The surface this nanobody covers is made up of a helix near the target's N-terminus, several beta strands and the loops around them. The target is dynein light chain roadblock from Caenorhabditis. Every structure and every change in binding described here comes from computation, with nothing measured in a lab.

Target sequence: MSDFEETIRRLQSEKGVVGIIVVDSAGRVIHSTIDSDATQSHTAFLQQLCEKTKTSIRELDSSNDLTFLRLRTKKNEIMIAPDKDHVIMVIKDLS

Starting nanobody: DVQLVESGGGLVQPGGSLRLSCAASESLAQFHLMAWYRQGPGEQRELVAVIIAPFLTDYADSVKGRFTISRDNAKNMVYLLMSNLRPEDTAVYYCNRLGKGPWGQGTQVTVSS

Residues are numbered sequentially along each chain, without an antibody numbering scheme. Each candidate is made by mutating the template, meaning the best nanobody so far, and is compared with it.

Is binding lost with F55Y and L56I? Yes, it is predicted to decline. In CDR2, Phe55 rests against the target's Phe68, Arg70, Met79 and Val90. Tyrosine gains a hydrogen bond to the target's Glu77 but leaves Phe68 and Val90, while Ile56 only grazes the target's Leu11, where Leu56 sits firmly. A polar bond may be poor compensation for hydrophobic packing, though either mutation could be responsible. Neither is kept.

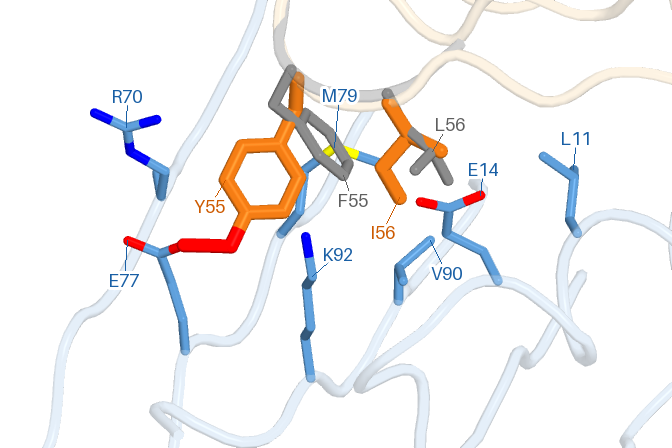
F55Y and L56I near the target's Leu11, Glu77, Met79 and Val90, with old side chains gray, new ones orange and target residues blue. Only one of the repeated predictions is pictured each time, with dashes for its possible hydrogen bonds; the text goes by what most predictions agree on, which may be fewer bonds.

Where does the G99H candidate land relative to the template? Below it in predicted binding. Gly99 in CDR3 brushes Asp3 and Phe4 on the target's helix, whereas histidine finds no lasting contact. The nanobody also loses the hydrogen bond from Tyr37 to the target's Thr7 and the salt bridge from Arg45 to its Asp3. The bulky ring probably disturbs the fit along the helix, and glycine stays.

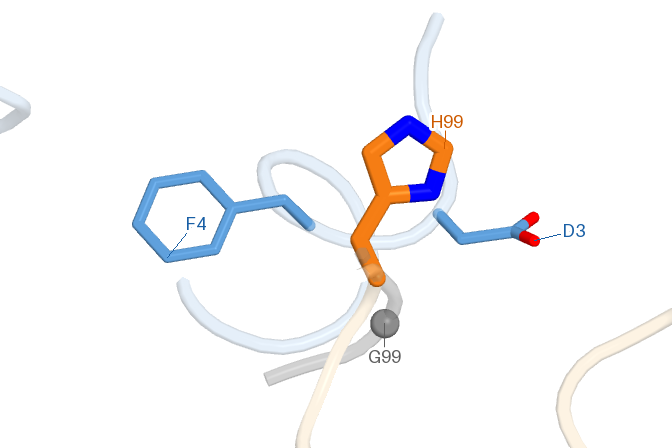
G99H beside the target's Asp3 and Phe4.

I52K with D58N: keep or toss? Toss; predicted binding worsens sharply. In the template's CDR2, Ile52 lies against the target's Leu11 and Asp58 forms a salt bridge with its Arg10. The candidate cannot be placed reliably, so there are no new contacts to interpret. Putting a charge against leucine is a plausible cost, but the two mutations cannot be separated.

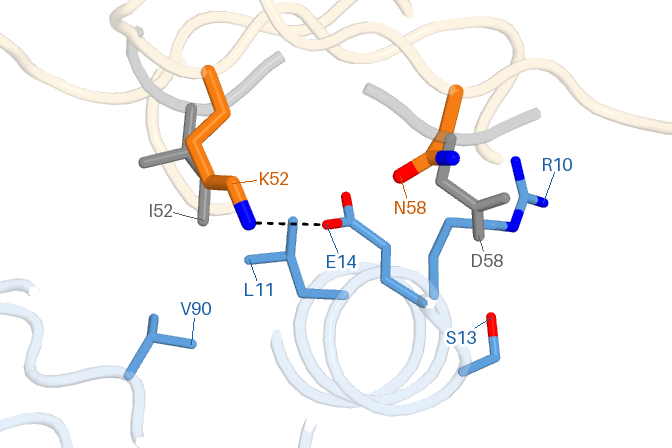
I52K and D58N with the target's Arg10, Leu11 and Glu14.

What happens to binding with G99N and K100S? It is expected to go down. Asn99 trades glycine's light touch on the helix for a hydrogen bond to the target's His86, and Ser100 gives up lysine's packing against the target's Phe4. CDR3 may miss that hold on the helix more than it benefits from the new bond. The template is unchanged.

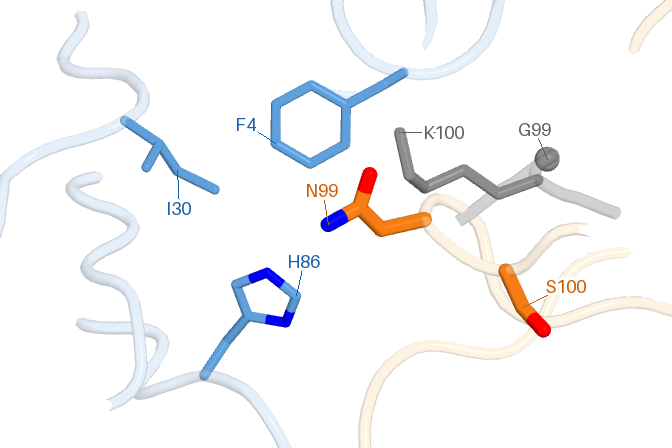
G99N and K100S near the target's Phe4 and His86, with the old binder laid onto the new pose.

Good or bad for binding: R97H? Good, according to the prediction. Arg97 in CDR3 forms a salt bridge with the target's Asp85, while histidine merely skims its Asp83 and His86. Elsewhere, the nanobody's Leu33 gains contact with the target's Leu11. The shorter side chain might let the surfaces settle together, but the contacts do not fully explain the gain. This candidate becomes the template.

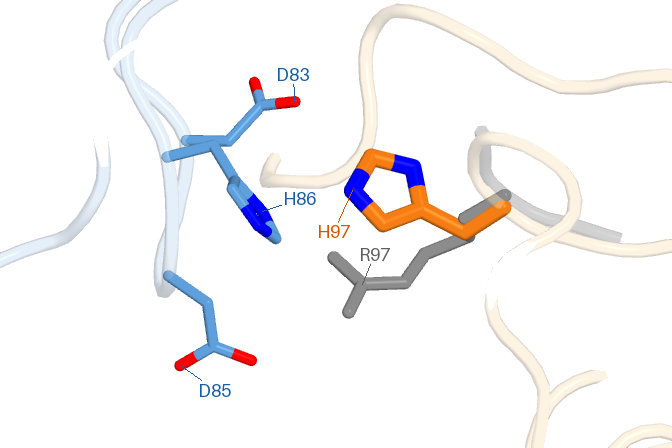
R97H among the target's Asp83, Asp85 and His86.

Could A53M with G99S be a favourable change? No, it is predicted to be strongly unfavourable. Ala53 in CDR2 has no stable contact, and methionine only just reaches the target's Phe68. Ser99 settles against the target's Asp3, but the nanobody's His32 loses a hydrogen bond and packing with Asp83, and Leu33 leaves Leu11. These CDR1 losses may matter, though they cannot be assigned to one mutation. The pair is dropped.

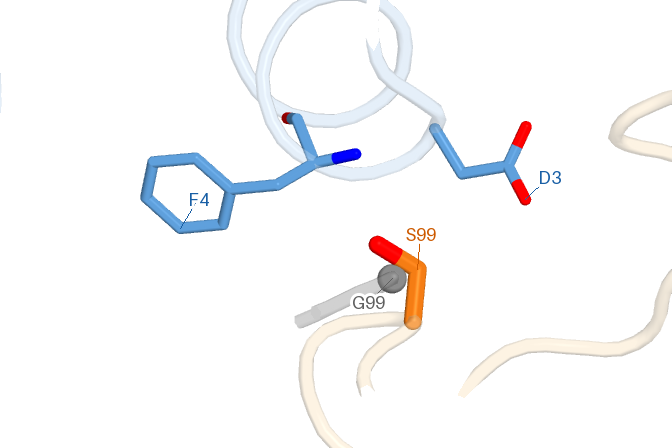
G99S next to the target's Asp3 and Phe4.

Is binding lost with D58G and G99S? No, a gain is predicted. Asp58 pairs with the target's Arg10 but also sits near its negatively charged Glu14, so glycine removes both an attraction and a likely repulsion. Ser99 fits against the target's Asp3 and Phe4 and hydrogen-bonds to the Phe4 backbone, while His97 gains a bond to the target's Asp83. G99S has now fared very differently with two partners, so its own contribution is uncertain. Both mutations enter the template.

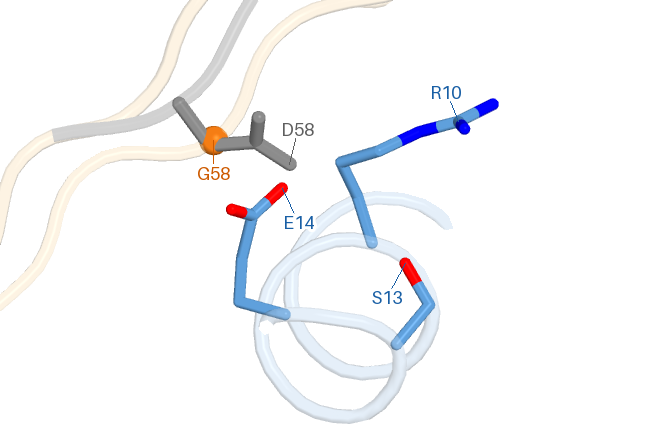
D58G facing the target's Arg10, Ser13 and Glu14.

Where does the F31L candidate land relative to the template? On par in predicted binding. Phenylalanine and leucine at this CDR1 position both lean on the target's Lys84, suggesting that an aromatic ring is unnecessary. The nanobody's Val2 gains contact with that lysine, while CDR3 loses some of its hold on the target's Phe4. The template retains Phe31.

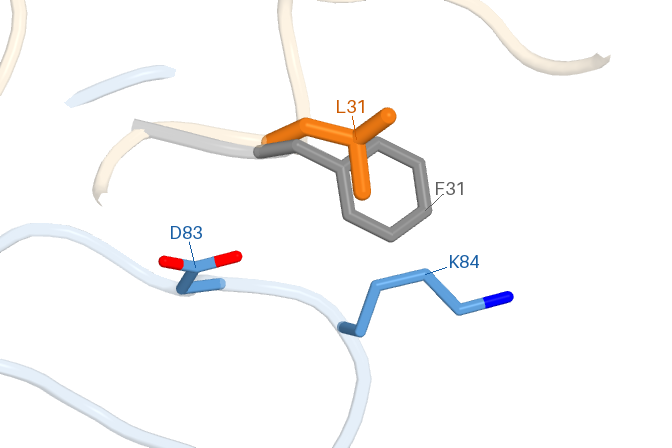
F31L beside the target's Asp83 and Lys84.

H32Y with K100R: keep or toss? Toss; modelled binding worsens. Tyr32 preserves histidine's hydrogen bond to the backbone of the target's Thr67 and adds contacts with Thr67 and Phe68, but the bond from its own backbone to the target's Asp83 disappears. Arg100 hydrogen-bonds to the target's His86 and gives up the salt bridge that Lys100 makes with Asp85 in this template. Either loss on this acidic stretch could outweigh the additions.

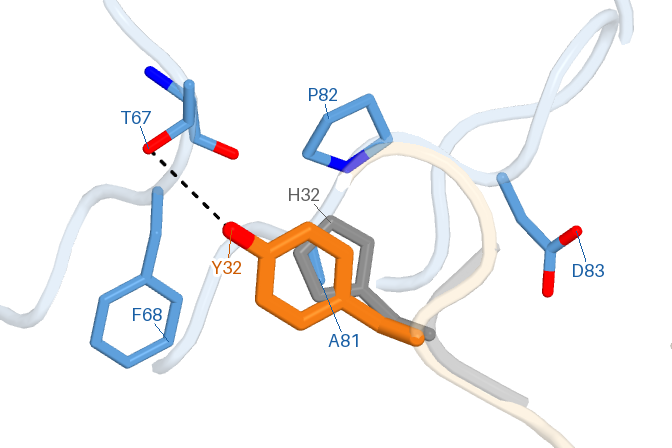
H32Y near the target's Thr67, Phe68, Ala81 and Asp83.

What happens to binding with L33K? It is predicted to fall steeply. Leu33 in CDR1 sits against Ile88 on a target strand, whereas lysine loses that contact and only grazes the target's Asp83. The whole nanobody shifts, breaking the salt bridge from Glu26 to the target's Lys84 and the bond from His32 to its Thr67 backbone. This hydrophobic spot appears to tolerate a charge poorly, and leucine stays.

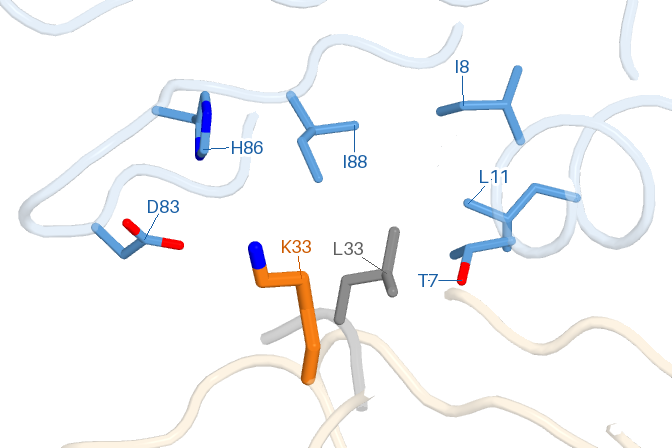
L33K with the target's Leu11, Asp83 and Ile88.

Good or bad for binding: A53M with Y59D? Bad, in the model. Ala53 lightly touches the target's Phe68, and methionine makes no dependable contact. Asp59, also in CDR2, keeps tyrosine's backbone hydrogen bond to the target's Arg10 and adds a salt bridge to it. These contacts do not account for the decline, and neither mutation is adopted.

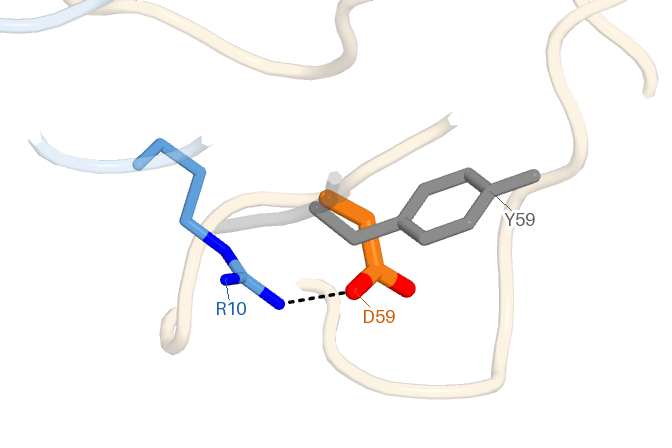
Y59D beside the target's Arg10.

Would Q30Y with G58D be a favourable change? No, the prediction is highly unfavourable. Gln30 in CDR1 makes a backbone-to-backbone hydrogen bond with the target's Lys84, which tyrosine abandons for contacts with the target's Asp65 and Thr67. Asp58 restores the salt bridge to the target's Arg10, along with the like-charge encounter with Glu14. The lost backbone bond and the returning repulsion are both plausible causes. The template stands.

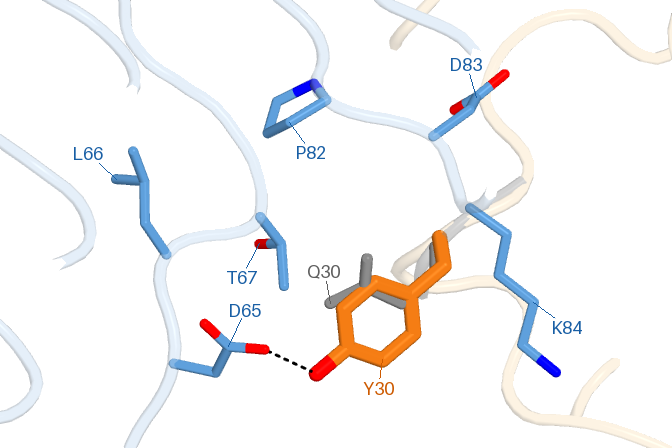
Q30Y near the target's Asp65, Thr67 and Lys84.

Is binding lost with Q30G? No, it is predicted to be preserved. Glycine makes the same backbone hydrogen bond to the target's Lys84 as glutamine, which suggests that the glutamine side chain contributes little. Some CDR3 contacts with the target's Phe4 slip away without a clear penalty. With no advantage to the change, Gln30 remains.

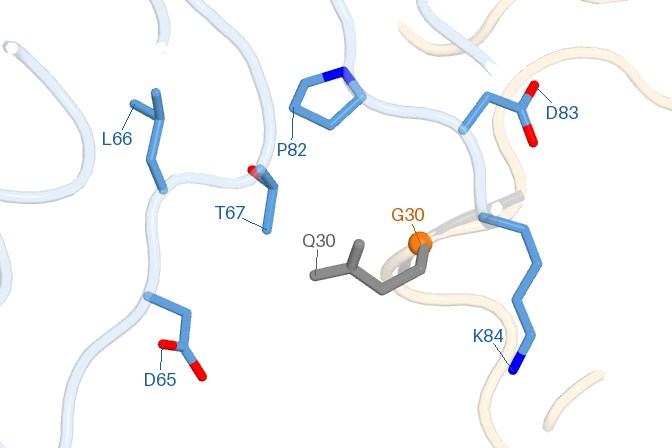
Q30G with the target's Thr67, Asp83 and Lys84.

Where does the candidate with Q30R and L98K land relative to the template? Far below it in predicted binding. Arg30 retains the backbone bond to the target's Lys84. In CDR3, Leu98 nestles against the target's Phe4 and His86, but lysine keeps only a faint touch on Phe4. The nanobody's salt bridges from Glu26 to Lys84 and from Arg45 to Asp3 also vanish. Lost hydrophobic packing is a reasonable suspect, although arginine near the target's lysine could also hurt. Both mutations are discarded.

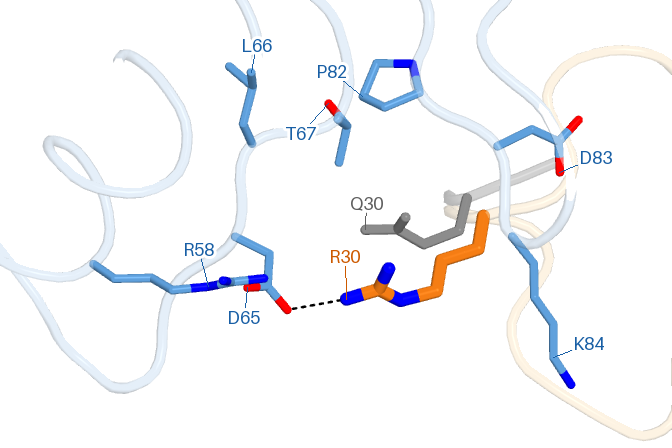
Q30R near the target's Asp65, Asp83 and Lys84.

F31L with I52L: keep or toss? Keep; predicted binding improves. Leu31 lies against the target's Lys84, as phenylalanine does. Leu52 maintains isoleucine's contact with the target's Leu11 and also reaches its Ile88, bridging helix and strand, while the nanobody's Leu56 gains contact with the target's Val90. Since F31L alone makes little difference on this same template, the gain probably comes from I52L, alone or in concert with it. Both are carried forward.

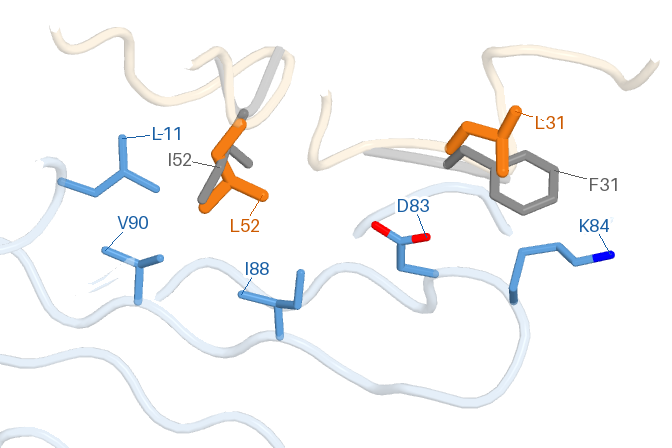
F31L and I52L with the target's Leu11, Lys84, Ile88 and Val90.

What happens to binding when A53M and Y59D are made on this new template? It is expected to drop. Unlike alanine, Met53 now fits against the target's Phe68, Met79 and Ala81. Where Tyr59 only brushes the target's Arg10, Asp59 makes a backbone hydrogen bond and a salt bridge. The nanobody's Val2 loses the target's Lys84, but the contacts offer no convincing explanation, and a richer set of them need not mean a better candidate. The pair is rejected.

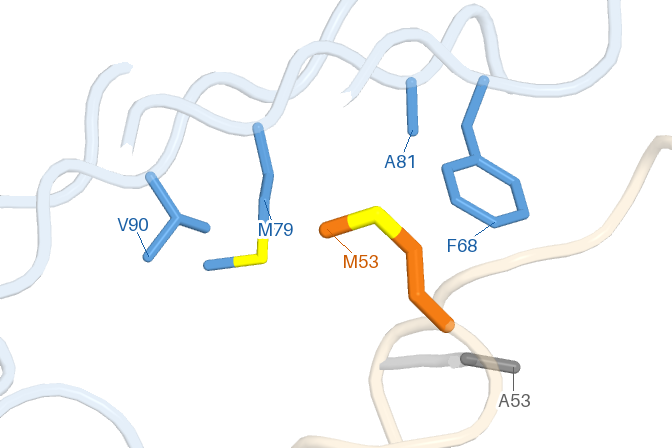
A53M among the target's Phe68, Met79, Ala81 and Val90.

The best design overall carries F31L, I52L, D58G, R97H and G99S. Its predicted binding is far better than that of the starting nanobody, and its interface is modelled with confidence.

Final nanobody: DVQLVESGGGLVQPGGSLRLSCAASESLAQLHLMAWYRQGPGEQRELVAVILAPFLTGYADSVKGRFTISRDNAKNMVYLLMSNLRPEDTAVYYCNHLSKGPWGQGTQVTVSS

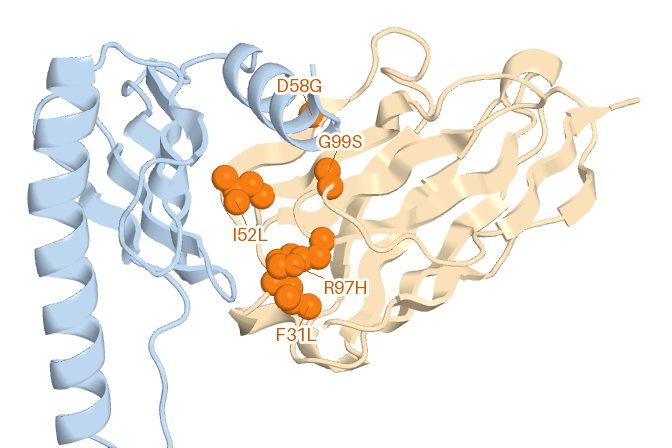
The final complex, with the target pale blue, the binder pale orange and side chains that differ from the start as orange spheres.

The predictions favor a hydrophobic centre, with the nanobody's Leu33 on the target's Ile88, Leu52 spanning Leu11 and Ile88, Phe55 on Phe68 and Met79, and Leu56 on Leu11 and Val90. Around it, they favor His32 bonding to the target's Thr67 and Asp83, the backbone of position 30 bonding to its Lys84, and histidine over arginine at 97. Phenylalanine and leucine both serve at 31, and Leu98 rests on the target's His86.

Along the target's helix, the favored design holds Asp3 and Thr7 with the framework's Tyr37 and a small, polar Ser99, pairs Arg45 with Asp3 and Asp61 with Arg10, and has glycine at 58, near Glu14. The predictions argue most directly against lysine at 33 and histidine at 99. Less certainly, because these mutations come in pairs, they discourage lysine at 52 or 98, methionine at 53, tyrosine at 30, 32 or 55, and aspartate at 58 or 59, even when it offers a salt bridge to the target's Arg10.